Student: The target is an acyl-CoA thioester hydrolase from Actinomycetes: MCQKGGIATVASESFRVPLRWRDLDNQGHVYHAEYLTLFDQARTAWLHSSLGVRNPDEYVIARIEIDYLDELVVEIAGPPAVDVSFTIEKLGNKSVTTRETMTRPDGTQVATASTVLLMWDRDTRRTRRLSTEERSLIIPYLSSVRSEP

The starting minibinder is: GPPYDYPSPEEFDRVWEDMLRDFLEEKRANPGLSADELRRRLLARARARHPGSLALQEMIDDSIEFIVRGVNRPDAEAYLARQ

Here is the predicted structure of the unmutated complex.
């Protein structure tokens, strides 16, 4: 396996998701349930742009674990957004487990998530295997190399 | 479906900073404007300055309330000076 010997590091591009005023409570904090929506918006963009997943019907969410690490507030003058980055903790035959990190524009980490995606075939209404192409697109995001044929 | 091309952090920051500068100019020049008129003027200016993609226009639309309702302070000037 040449992943360790290459100069490539784990891919970790960020997706900046705009906040909406409606996401804030009266104290200017983002309500905890909205973190799920923010992660979901970023994950959808990441899946589309980086892994070629065109339709959310191509997967289902099997599990999400979220750690809330700091409050998410919008500084009055700061950009009203969060940044979310993605790595892959585990790649199975039919599943992808992500590590997702949400930061404020000032760099403060406010949450992390671990999300299990199961690949889905809408026509048969069953889980499906990752294609060879999907696997090749995913490999740069693996935080540790683990693949199963 | 719609494209999933969120602006880069750098593009977002640039647009946001321009919107803040426009806000400070309008506040200084027209301190008595209603929130609705301020919103209208700032949206028009931001859209003219940044005519880009649909995603960018949606970002501007989402951000305006943070300016009209939330940003009204000397900290906007301090923030811009740090950038």
């Amino acid at each position: 396996m040449c992943q360790k010997g290459g100069i490539a590091t784990v891919a970790s591009e960020s997706f900046r998701v705009p906040l909406r005023w409606r996401d804030l409570d009266n104290q200017g904090h983002v309500y905890h349930a909205e973190y799920l929506t923010l992660f979901d918006q970023a994950r959808t963009a990441w899946l589309h742009s980086s892994l070629g997943v065109r339709n959310p019907d191509e997967y289902v969410i099997a599990r999400i674990e979220i750690d809330y690490l700091d409050e998410l507030v919008v500084e009055i003058a700061g950009p009203p957004a969060v940044d979310v980055s993605f790595t892959i903790e585990k790649l199975g035959n039919k599943s992808v487990t992500t590590r997702e990190t949400m930061t404020r524009p000032d760099g403060t980490q406010v949450a992390t998530a671990s999300t299990v995606l199961l690949m889905w075939d809408r026509d048969t209404r069953r889980t499906r295997r990752l294609s060879t192409e999907e696997r090749s697109l995913i490999i740069p995001y693996l935080s540790s190399v683990r693949s199963e044929p | 479906g719609p494209p999933y091309d969120y602006p880069s952090p750098e593009e977002f920051d640039r647009v946001w900073e321009d919107m803040l500068r426009d806000f400070l100019e309008e506040k200084r020049a027209n301190p008595g404007l209603s929130a609705d008129e301020l919103r209208r003027r700032l949206l028009a200016r931001a859209r003219a300055r940044h005519p880009g993609s649909l995603a960018l226009q949606e970002m501007i639309d989402d951000s305006i309330e943070f300016i009209v309702r939330g940003v009204n302070r000397p900290d906007a000037e301090a923030y811009l000076a740090r950038q």

Where do they meet?

Tutor: The target site includes a stretch from Phe15 to Leu24, a loop from Val74 to Pro80, and a helix bearing Ala45 and His48. All structures and binding changes here are computed, not measured.

Student: Is predicted binding diminished in the binder mutant with W16F and F66W?

Tutor: No, it is about the same, so the start remains the working design. In helix 1, Phe16 keeps the target's Pro79 and Pro80 but loses tryptophan's backbone hydrogen bonds to Ala77 and Gly78. In helix 3, Trp66 retains phenylalanine's contacts and adds a hydrogen bond to the target's Leu19 backbone. The effects may offset each other.

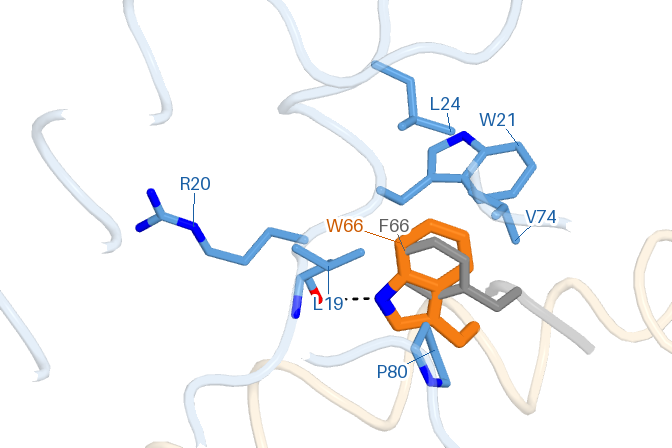
F66W beside target Leu19, Arg20, Trp21, Leu24, Val74 and Pro80, with the old side chain gray, the new orange and the target blue. Each close-up shows one of several predicted models, with close polar atoms joined by dashes; the description keeps to bonds found in a majority of the models.

Student: Is R69H likely to gain or lose affinity?

Tutor: It is predicted to gain, and becomes the working design. Both side chains rest against the target's Trp21, where a compact ring may fit better. The binder's Arg82 also gains a salt bridge to the target's Glu75.

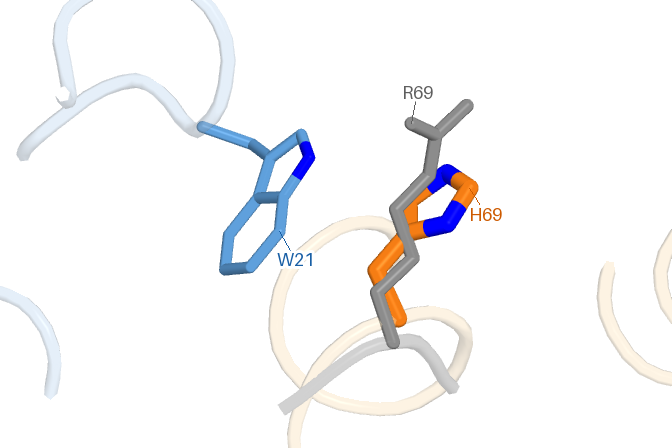
R69H beside target Trp21.

Student: Should F66E keep, gain or lose binding?

Tutor: It is expected to lose heavily, with no reliable bound arrangement emerging. Phe66 lies against the target's Leu19, Arg20, Trp21, Leu24 and Pro80, a largely nonpolar patch where burying a charge is probably costly.

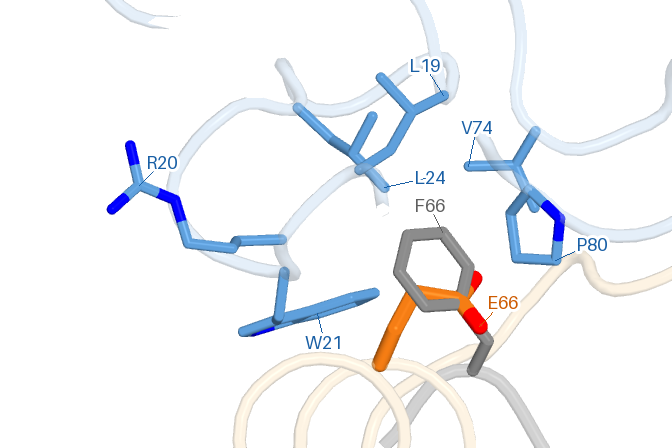
F66E with target Leu19, Arg20, Trp21, Leu24, Val74 and Pro80.

Student: What do P7D and D75A do to affinity?

Tutor: They raise predicted affinity, and both join the working design. In the binder's opening loop, Pro7 only grazes the target's Arg16, whereas Asp7 forms a backbone-to-backbone hydrogen bond with it and meets Phe15. In helix 4, Ala75 keeps contact with the target's Ile76 while removing a charge beside it. Either replacement could be responsible.

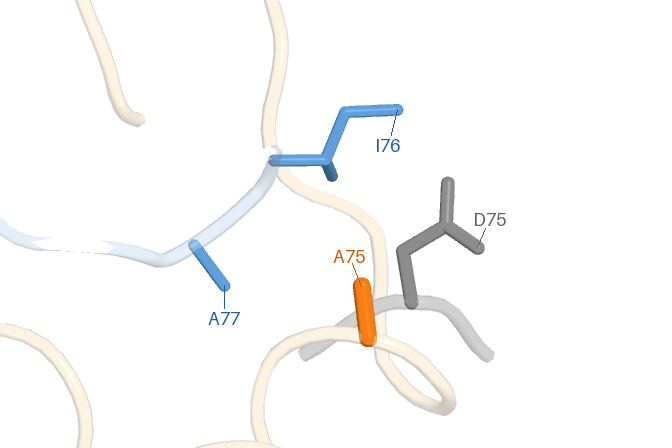
D75A near target Ile76 and Ala77.

Student: How does D7I alter the interaction?

Tutor: The modelled interaction is essentially unaltered, and Asp7 stays. Ile7 gives up the target's Phe15 and the Arg16 hydrogen bond, but the binder's Tyr6 picks up Phe15 and bonds to the target's Ser14 backbone, perhaps compensating.

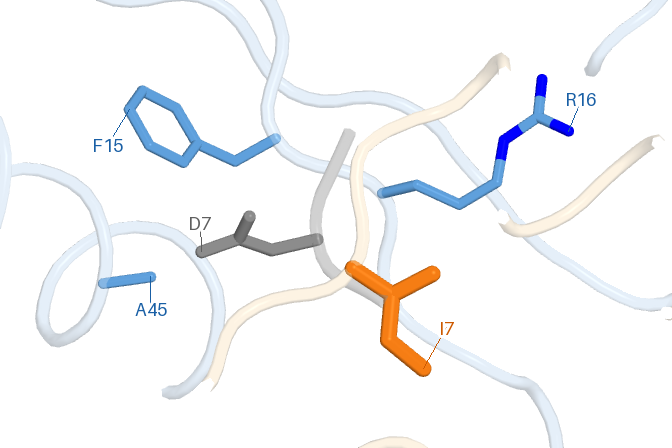
D7I with target Phe15, Arg16 and Ala45.

Student: Does E65D tend to improve or spoil binding?

Tutor: It is predicted to spoil it. Both acids touch the target's Trp21 from helix 3, so the contacts offer little explanation. Possibly the shorter side chain covers the ring less well.

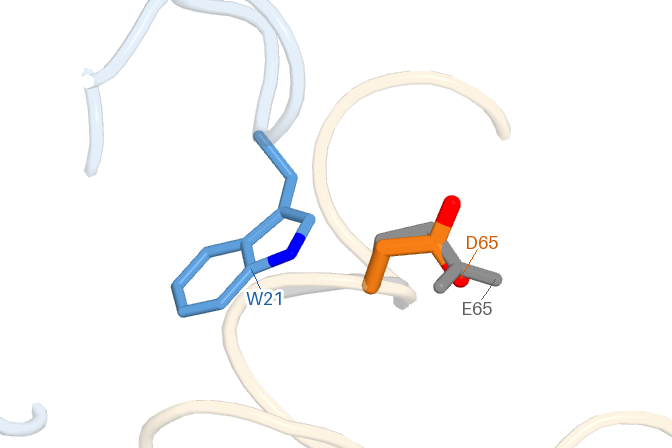
E65D beside target Trp21.

Student: Is binding diminished with D7E and E65Q?

Tutor: Yes, the prediction is weaker. Glu7 loses aspartate's contacts with the target's Phe15 and Arg16 and finds no lasting substitute. Gln65 still meets the target's Trp21 but lacks the charge. Their effects cannot be separated.

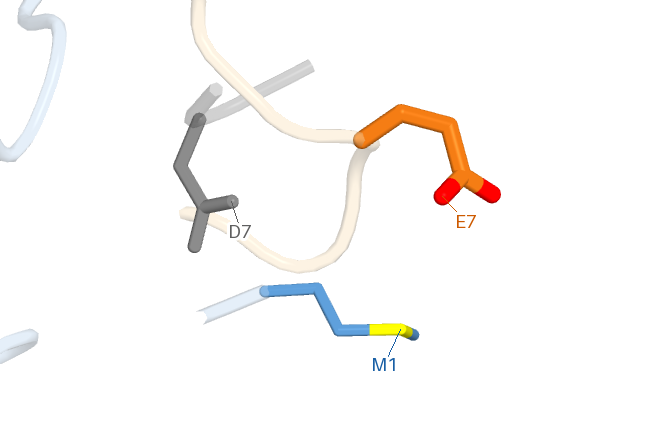
D7E with target Met1, the old binder overlaid on the new pose.

Student: Would F12M with F66Y gain or lose affinity?

Tutor: A large loss is predicted. From helix 1, Phe12 spans the target's Arg16, Pro18, Pro79, Pro80 and Ala81, while Met12 keeps only Arg16. Tyr66 leaves the Trp21 patch and merely brushes the target's loop around Ile76. Both apparent anchors are disturbed together.

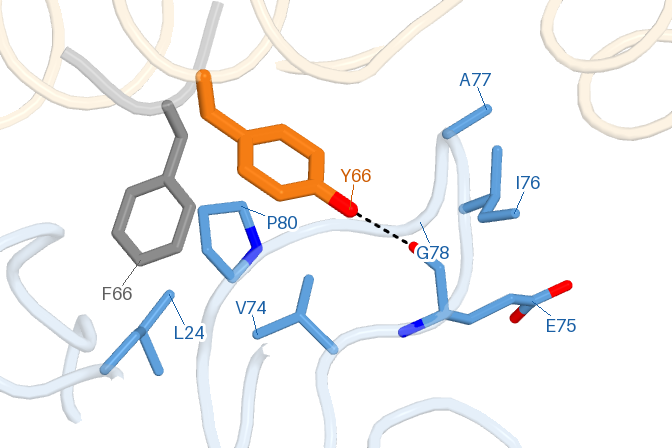
F66Y with target Leu24, Val74 through Gly78, and Pro80.

Student: Is the mutant with P9A and L20V expected to keep, gain or lose binding?

Tutor: It is expected to lose a great deal. Ala9 meets the target's Arg16 as proline does, and Val20, like leucine, only skims the target's Ala77. The contacts don't explain this, though both replacements could affect the shape of helix 1.

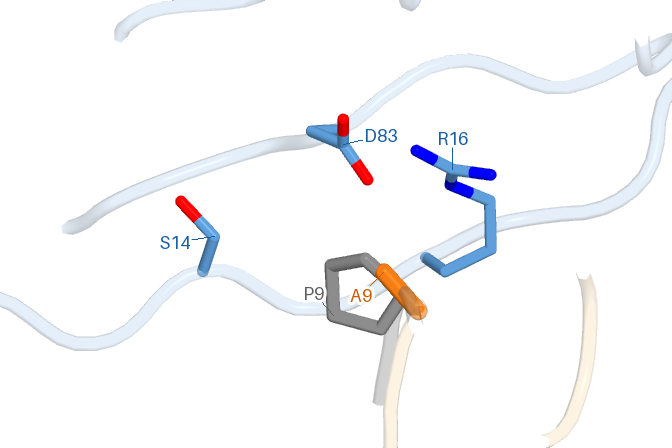
P9A near target Ser14, Arg16 and Asp83.

Student: Tell me what E65D with F66M does to affinity.

Tutor: It lowers predicted affinity sharply. Asp65 nearly loses the target's Trp21, while Met66 keeps most of phenylalanine's partners except Val74. The drop exceeds that for E65D alone, suggesting that a flexible chain substitutes poorly for the ring here.

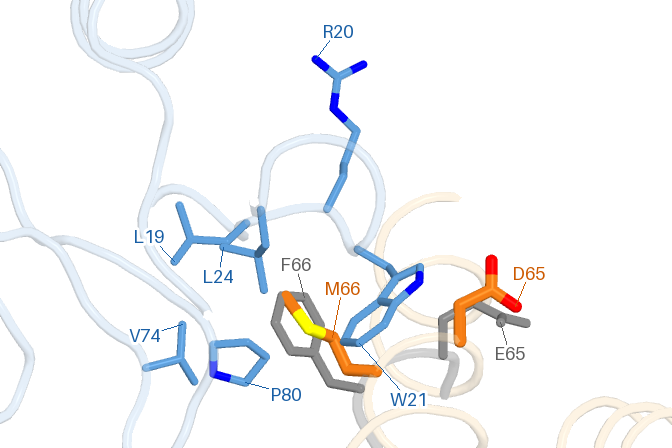
F66M and E65D with target Leu19, Arg20, Trp21, Leu24, Val74 and Pro80.

Student: How does F66A change the interaction?

Tutor: The computed interaction is greatly diminished. Of the target patch that phenylalanine covers, alanine only just reaches Trp21 and Pro80. Being nonpolar seems insufficient without bulk.

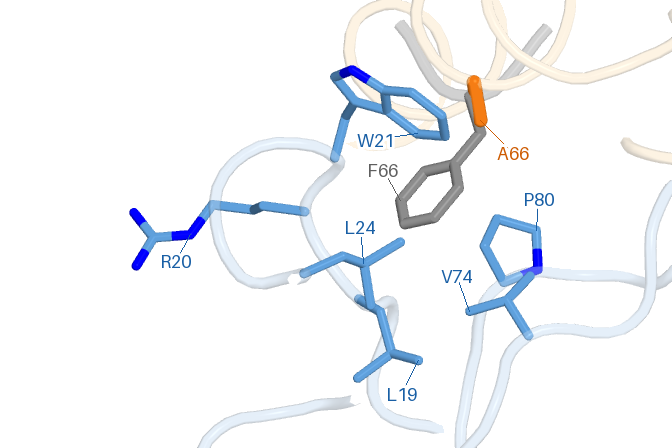
F66A with target Leu19, Arg20, Trp21, Leu24, Val74 and Pro80.

Student: Do P2H and W16Q improve or spoil binding?

Tutor: They are predicted to spoil it badly. Near the binder's tip, Pro2 grazes the target's His48, while His2 has no stable partner. Trp16 lies along the target's Ala77 to Pro80 and bonds to the Ala77 backbone, but Gln16 retains only Pro80. Losing the ring is the likelier cause, though it isn't isolated.

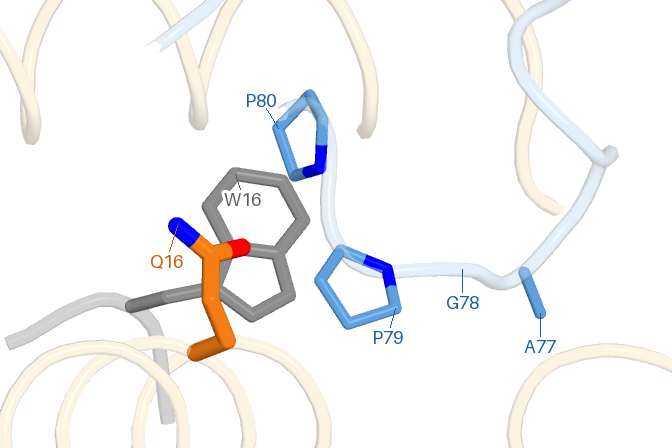
W16Q beside target Ala77, Gly78, Pro79 and Pro80.

Student: Does binding diminish with D7L and F66Y?

Tutor: Yes, in the prediction it does. Leu7 loses the target's Phe15 and the Arg16 hydrogen bond. Tyr66 holds the target's Trp21, Leu24 and Pro80 but drops Leu19, Arg20 and Val74. Since D7I is tolerated, tyrosine's hydroxyl may be the poorer fit.

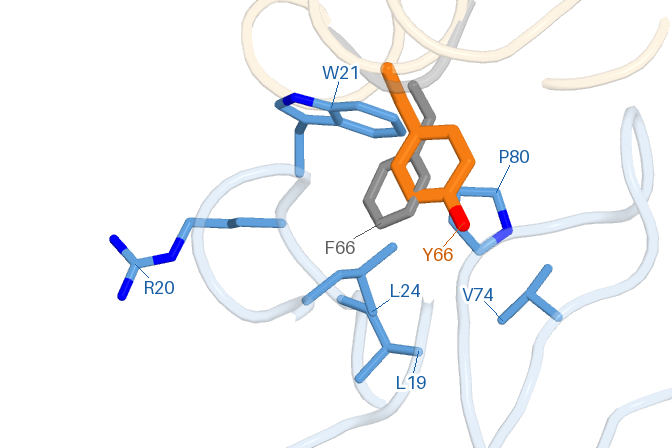
F66Y with target Leu19, Arg20, Trp21, Leu24, Val74 and Pro80.

Student: Are D13V and G70N likely to gain or lose affinity?

Tutor: They are predicted to lose much of it. Val13 removes the salt bridge from helix 1 to the target's Arg16. In helix 3, Asn70 stays marginal to the target's Ile76, like glycine. The lost charge pair is a plausible cause, but replacing glycine could also strain the fold.

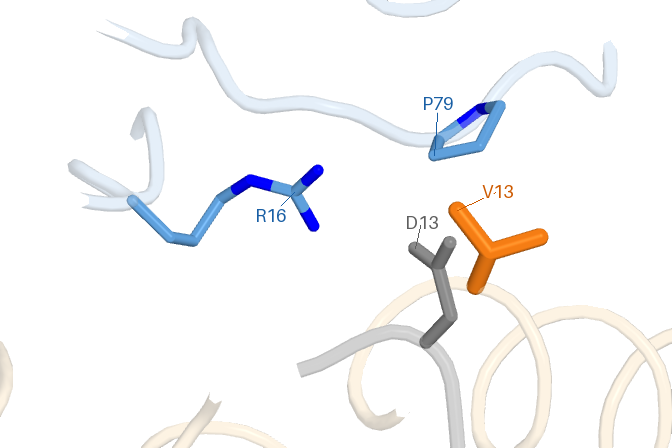
D13V near target Arg16 and Pro79.

Student: Should Y4Q keep, gain or lose binding?

Tutor: It is expected to keep it, and the working design stays unchanged. Tyr4 leans on the target's Ala45, while Gln4 makes no persistent contact, so this loop contact appears dispensable.

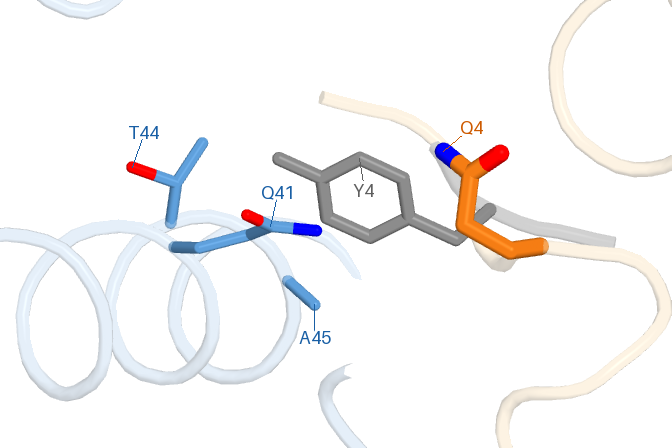
Y4Q near target Gln41, Thr44 and Ala45.

Student: What does A76G do to affinity?

Tutor: It lowers predicted affinity. The binder's Ala76 hardly reaches the target's Ala77, and glycine just brushes Glu75 and Ile76. Yet the binder shifts, and its Trp16 loses hold of the target's Ala77. Glycine may loosen helix 4.

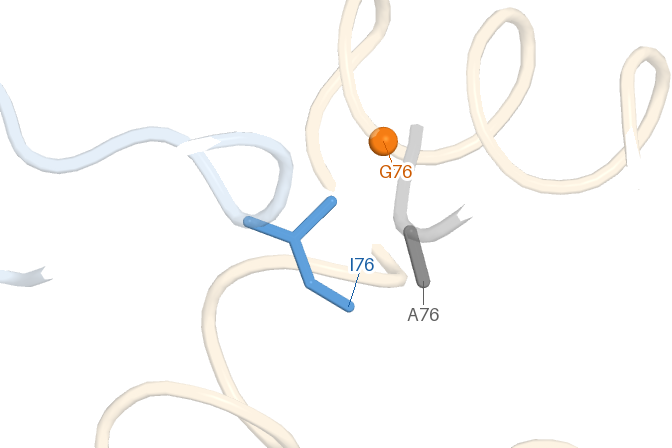
A76G near target Ile76, the old binder overlaid on the new pose.

Student: Which design comes out best?

Tutor: The one carrying P7D, R69H and D75A, predicted to bind far better than the start, with a confidently modelled interface: GPPYDYDSPEEFDRVWEDMLRDFLEEKRANPGLSADELRRRLLARARARHPGSLALQEMIDDSIEFIVHGVNRPAAEAYLARQ

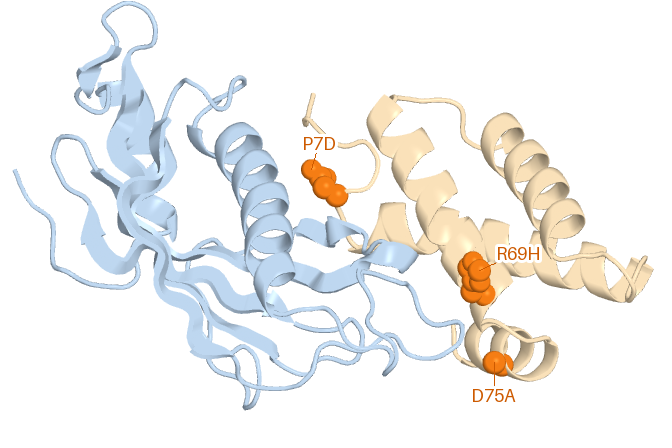
The final complex, with the target pale blue, the binder pale orange and side chains differing from the start as orange spheres.

Student: What does this target want from a binder?

Tutor: The predictions favor an aromatic core: Phe66 against the target's Trp21 and Leu24 patch, Phe12 across its Pro18, Pro79 and Pro80, and Trp16 along its Ala77 to Pro80 loop. Swapping the rings at 16 and 66 together is tolerated.

Around that core, they favor Glu65 and His69 beside the target's Trp21, probably Asp13 paired with its Arg16, and the combination of Asp7 and Ala75. Binder positions 4 and 7 allow some variation.

They disfavor a small or charged residue at 66, a shortened acid at 65 and glycine at 76. Paired replacements also caution against methionine or tyrosine at 66, losing the rings at 12 or 16, and changing Pro9 and Leu20 together.